Interviewer: The target is a D-Ala-D-Ala carboxypeptidase family metallohydrolase from Campylobacter jejuni.

Target sequence: MKNNPYFKESEFKCKCGKCELPQNVPSDELIDILCEIREHYNAPVIINSGYRCKEHNAEVGGAPKSQHTLGSAADFVVKGVKTEEVHQYVLNTYGERGLGIA

Starting minibinder: MSLEEIAEKYLSELFDPSQAKFVKKQAKIIASKIIKKGKGAKELIEALKNLYGDENPKNKDYAFLFFFD

Structure prediction before any mutation:
């Protein structure tokens, strides 16, 4: 994981409790955008799910090639900000980068 | 159907009808990436499944961020 002012590797580790983060996970672009979102809202960004190992991904019903297994996806909330507002901000700001938000 | 229409149909089943503008924008972005790669509907559907297959956007208290290359 790249150095950054807001996030630690422990926030992105697989919830199985048995794995370590693979090399270069989460991706640099994901970390950069999460940091920009944190600064834009000036509010905590809470990571609900980051990297999933293949075993844990299967247990939670994830797609076999889920972006979580690649380290290129995160589920998160911004404290005090509605998800719909975060959706619009991300799409309007980053939509050309093949970015998806749900 | 065009690739954009295929993507829009797929995403419209995942999101609330009130989010139709968001769905159209997202569908256009994803379909455009597939078109730029010279790929077709098979690859588009596979990409949609890998991007959204384990998400349920209708009842989420959270945002899901991912990169599609």
């Amino acid at each position: 994981m790249k150095n950054n002012p807001y996030f630690k590797e422990s926030e992105f580790k697989c919830k199985c409790g048995k794995c370590e983060l693979p090399q270069n996970v989460p991706s640099d672009e994901l970390i950069d955008i999460l940091c920009e979102i944190r600064e834009h809202y000036n509010a905590p960004v809470i990571i609900n799910s980051g990297y999933r190992c293949k075993e844990h991904n299967a247990e939670v019903g994830g797609a076999p090639k889920s972006q979580h297994t690649l380290g290129s996806a995160a589920d998160f909330v911004v404290k005090g900000v509605k998800t719909e507002e975060v959706h619009q901000y991300v799409l309007n700001t980053y939509g050309e980068r093949g970015l998806g938000i749900a | 159907m065009s690739l954009e229409e295929i993507a829009e149909k797929y995403l419209s089943e995942l999101f609330d009808p009130s989010q139709a503008k968001f769905v159209k924008k997202q569908a256009k972005i994803i379909a455009s990436k597939i078109i730029k790669k010279g790929k077709g509907a098979k690859e588009l559907i596979e990409a949609l499944k890998n991007l959204y297959g384990d998400e349920n956007p209708k009842n989420k208290d959270y945002a899901f961020l991912f990169f599609f290359d």

Designer: The structures and binding effects here may be plausible, but all are computed rather than measured.

Interviewer: What does A63→R do to the binder?

Designer: It gives a predicted loss. A63 sits in the binder's strand, pairing backbones with target F76 and resting against it. Arginine yields no reliable pose, perhaps because it is too long for that space.

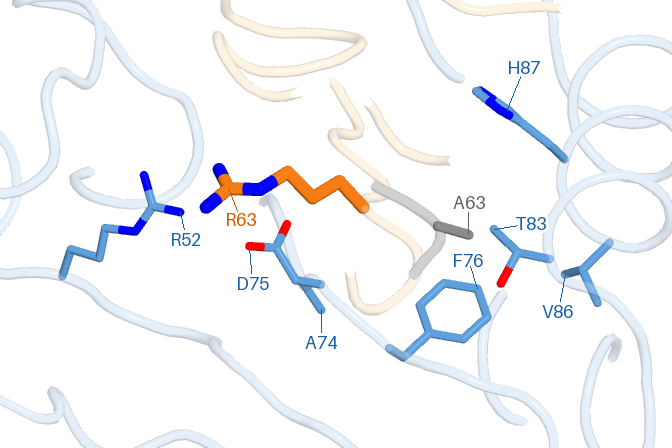
A63→R near target F76 and T83, with the old side chain gray, the new one orange and target residues blue. Throughout, dashed lines are the polar contacts of just the one model drawn; some don't hold up in repeat predictions, and the text doesn't count them.

Interviewer: What about K25→S/F67→L?

Designer: Predicted binding is about level, so the parent sequence stays. On the strand, L67 keeps phenylalanine's contacts with target E29, L30 and L99 but gives up I33. In the second helix, K25 has no stable partner, and serine only grazes target G95.

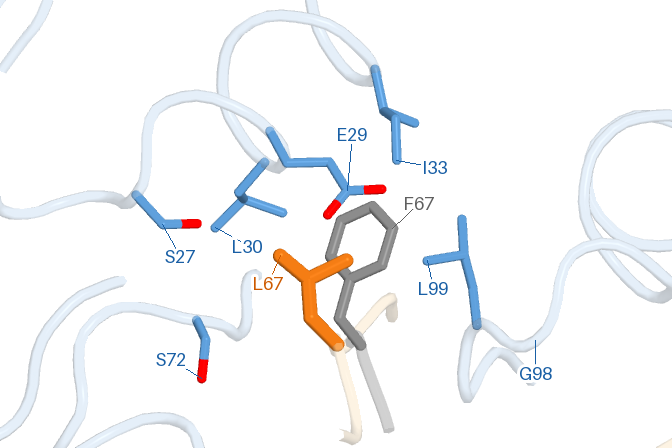
F67→L beside target E29, L30, I33 and L99.

Interviewer: And D54→W?

Designer: That variant is predicted to bind worse. Loop residue D54 forms a salt bridge with target R52 and a hydrogen bond with S66. Tryptophan cannot supply the charge, a likely cause, though its pose is uncertain.

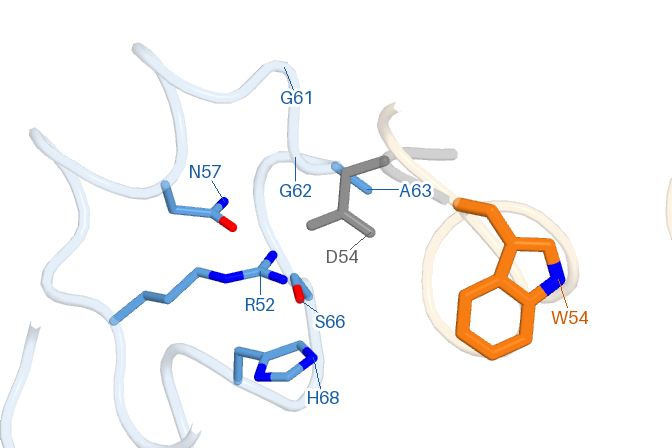
D54→W near target R52 and S66.

Interviewer: How does N50→S/N56→D/Y62→K fare?

Designer: There is little predicted change, and it isn't kept. In the parent sequence, N50 touches target K65, Y62 lies against target D75, and N56 has no lasting contact. The variant has no dependable pose, so the tie is doubtful.

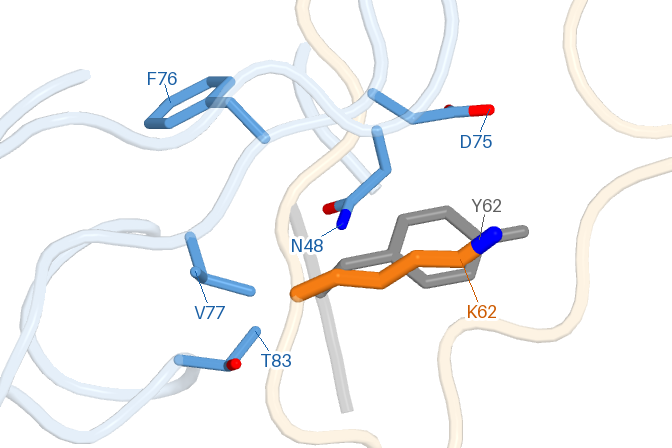
Y62→K near target D75 and V77.

Interviewer: What happens with L65→Q?

Designer: A predicted loss. From the strand, L65 reaches a hydrophobic cluster of target L30, I33, L34 and F76. Glutamine's placement is unresolved, but burying a polar amide there would probably be costly.

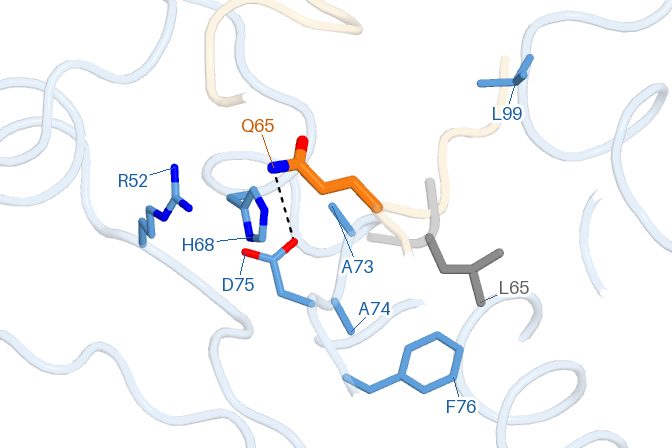
L65→Q near target A74, F76 and L99.

Interviewer: And I29→F/D54→L?

Designer: It is predicted to bind worse, with no trustworthy pose. I29, in the second helix, rests on target G98, where a ring may fit poorly. Leucine also removes the charge facing target R52. Either could be responsible.

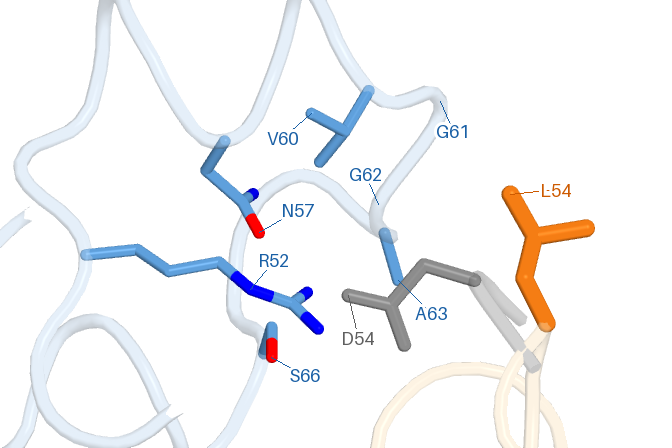
D54→L near target R52, G62 and S66.

Interviewer: What comes of I29→M/F67→L/F68→Y?

Designer: A predicted gain, making this the parent sequence. M29 still rests on target G98. L67 lets go of target I33 but adds a hydrogen bond between its backbone and target Q67. Y68 pairs backbones with G98, which F68 only brushes. Fuller backbone bonding may help, but no mutation can be credited alone.

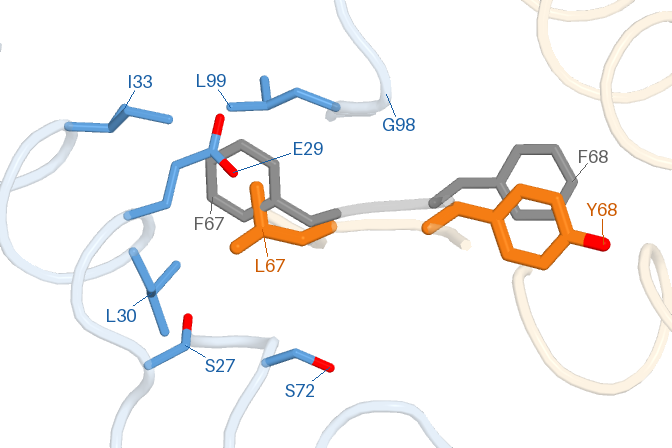
F67→L and F68→Y near target L30, S72, G98 and L99.

Interviewer: How about K60→N?

Designer: Predicted binding is essentially unchanged, and lysine stays. Both loop residues bond to target T83 through their backbone and touch E84. Asparagine adds a hydrogen bond to E84, which may merely replace one with water.

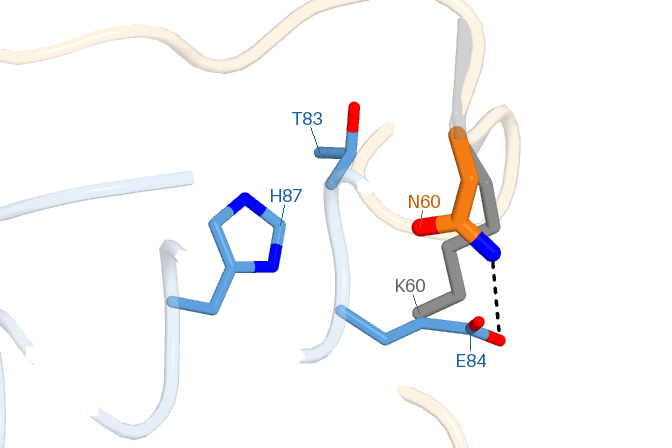
K60→N beside target T83 and E84.

Interviewer: And F22→L/K25→M?

Designer: This pair is predicted to bind better and is carried forward. L22 keeps the ring's contacts with target L91 and I101, while M25 reaches L91 and G95, where lysine has no steady hold. Binder Q19 also gains a hydrogen bond to target H87, and binder Q26 one to the I101 backbone. Together they seem to seat the second helix more snugly.

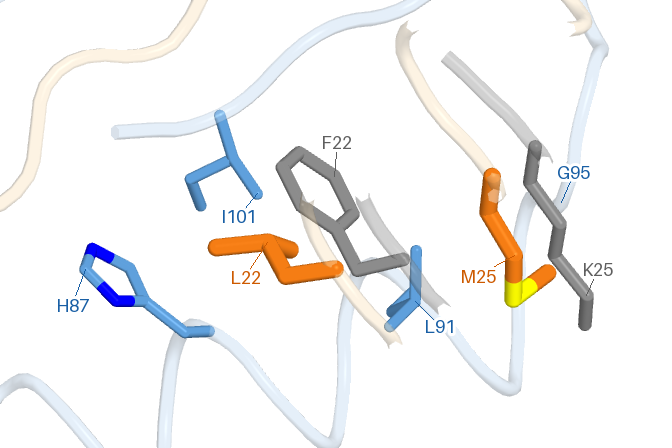
F22→L and K25→M beside target L91, G95 and I101.

Interviewer: What does E55→K do?

Designer: It brings a predicted gain and joins the parent sequence. The loop glutamate sits near target D75, negative against negative. Lysine forms a salt bridge there and a hydrogen bond to target H68, apparently outweighing its closeness to the positive R52.

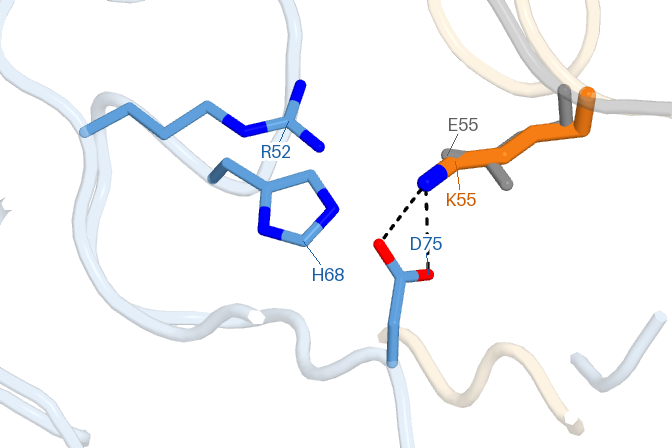
E55→K among target R52, H68 and D75.

Interviewer: And L22→Q/N50→L/L65→S?

Designer: That is a large predicted loss, without a credible pose. L22 and L65 both cover hydrophobic target residues, including I101, and both turn polar. N50 gives up the amide that can bond to the target K65 backbone. Their shares of the loss can't be separated here.

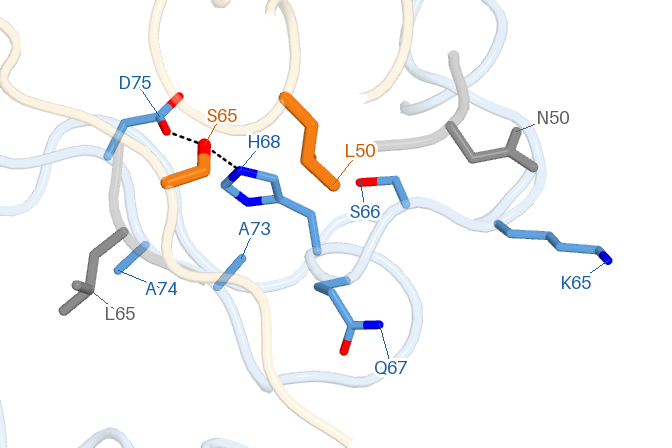
L65→S and N50→L with target K65, Q67 and A74.

Interviewer: What about F64→M?

Designer: It is predicted to bind better, and is adopted. The strand keeps its backbone bond to target A102, while the side chain trades target H68, A73 and A102 for D75. Binder D54 gains a hydrogen bond to target S66, and K55 shifts from H68 and R52 to the A102 backbone. Flexible methionine may let that loop settle.

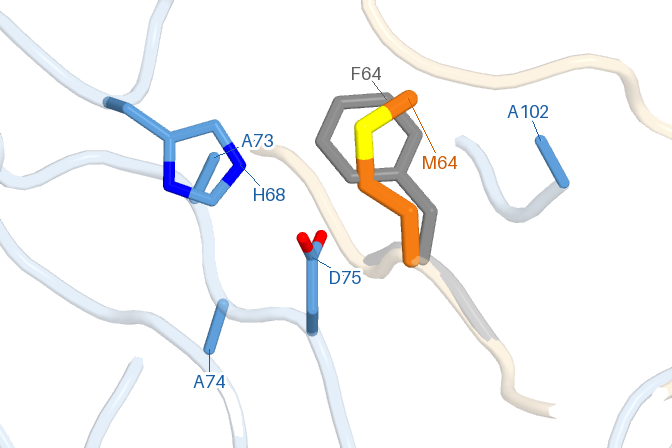
F64→M near target H68, D75 and A102.

Interviewer: How does D61→I turn out?

Designer: It is predicted to bind far worse, and its pose is unreliable. D61 only skims target V77 and T83, so contacts don't explain this. Aspartate may help shape the loop entering the strand.

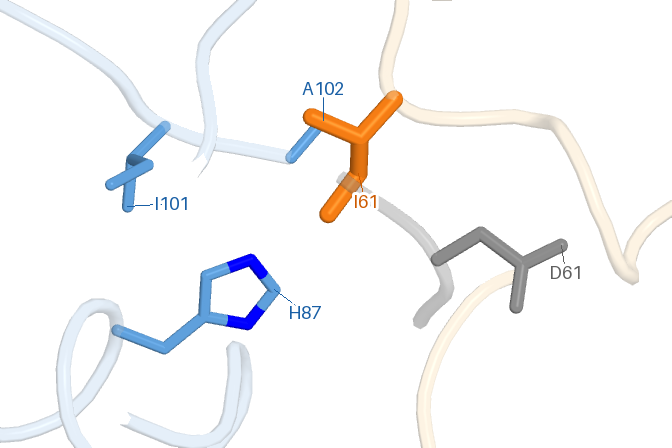
D61→I laid onto the parent sequence's pose, with target H87, I101 and A102.

Interviewer: And M25→N/K55→M?

Designer: The result is a predicted loss. N25 still touches target L91 and adds a hydrogen bond to the G95 backbone, but offers less nonpolar surface. M55 loses lysine's hydrogen bond to target A102, and binder P57 slips off that residue. Either mutation may contribute.

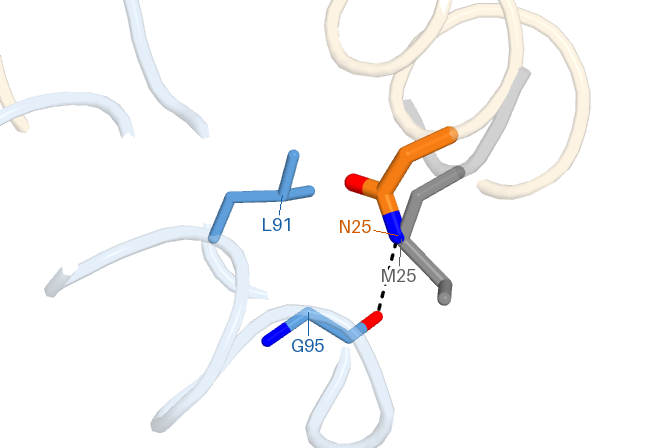
M25→N beside target L91 and G95.

Interviewer: What follows from A63→L/F66→Y/L67→W?

Designer: A large predicted loss. L63 additionally reaches target T83, V86 and H87, Y66 keeps phenylalanine's contacts, and W67 leaves target L30 for R97 and G98. Binder L22 loses target I101. Added bulk along the strand may disturb the fit, though no single culprit is established.

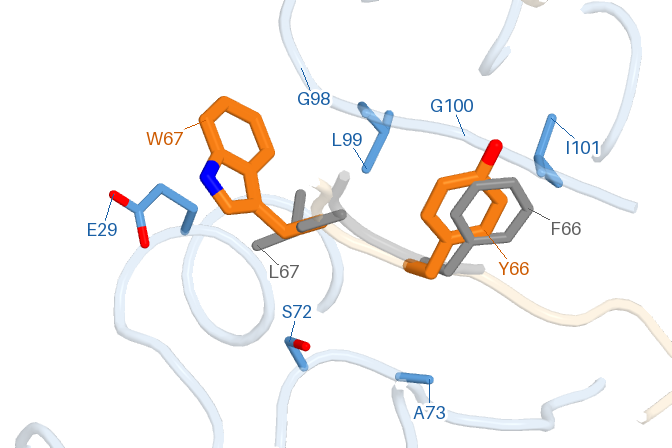
L67→W and F66→Y near target E29, A73, G98 and G100.

Interviewer: And N50→L alone?

Designer: It is predicted to bind much worse. From the third helix, N50 touches target A63 and K65 and hydrogen-bonds to the K65 backbone. Leucine is similar in size but lacks the amide, suggesting that bond matters, although no firm pose emerges.

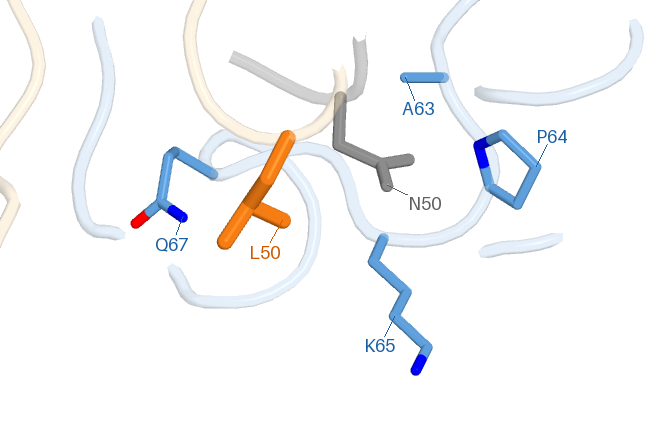
N50→L beside target A63, P64 and K65.

Interviewer: What about A63→E?

Designer: The predicted loss is large. Glutamate keeps the pairing with target F76 and hydrogen-bonds to H87, but binder Q19 loses its own bond to H87, while L22 and Q26 lose target I101 and G100. Taken with the arginine and leucine variants, this suggests little room beyond alanine.

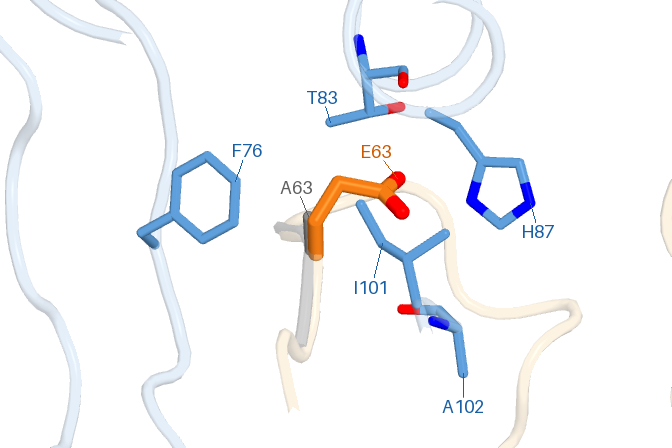
A63→E among target F76, T83, H87 and I101.

Interviewer: Which design is best overall?

Designer: The one carrying F22→L/K25→M/I29→M/E55→K/F64→M/F67→L/F68→Y. It is predicted to bind far better than the start, with a confidently modelled interface.

Its sequence: MSLEEIAEKYLSELFDPSQAKLVKMQAKMIASKIIKKGKGAKELIEALKNLYGDKNPKNKDYAMLFLYD

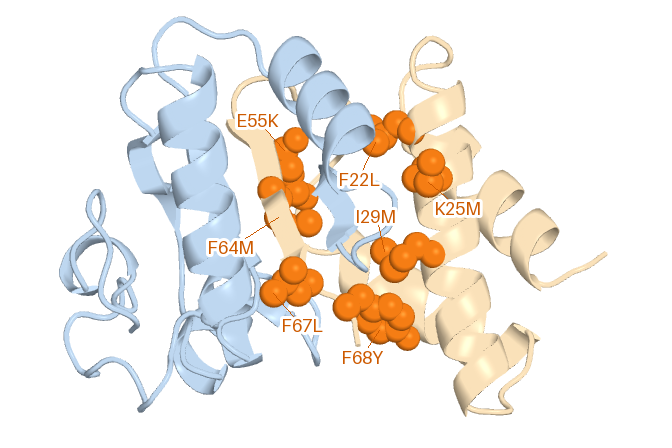
The final complex, with the target pale blue, the binder pale orange and side chains that differ from the start as orange spheres.

Interviewer: What does this target want from a binder?

Designer: The predictions favor a stretch at binder positions 63 to 68 that pairs backbones with target F76, A74 and S72 on one side and A102, G100 and G98 on the other. It suits alanine at 63, flexible methionine at 64 and leucine at 65 for the hydrophobic cluster. Nonpolar residues at binder 22, 25 and 29 cover target L91, I101 and G98.

Elsewhere they favor polar partners: binder N50 for the target K65 backbone, D54 for target R52 and S66, and lysine rather than glutamate at 55. Avoid bulk at 63, a polar residue at 65, and hydrophobic replacements at 50, 54 or 61, even when the original residue makes little contact.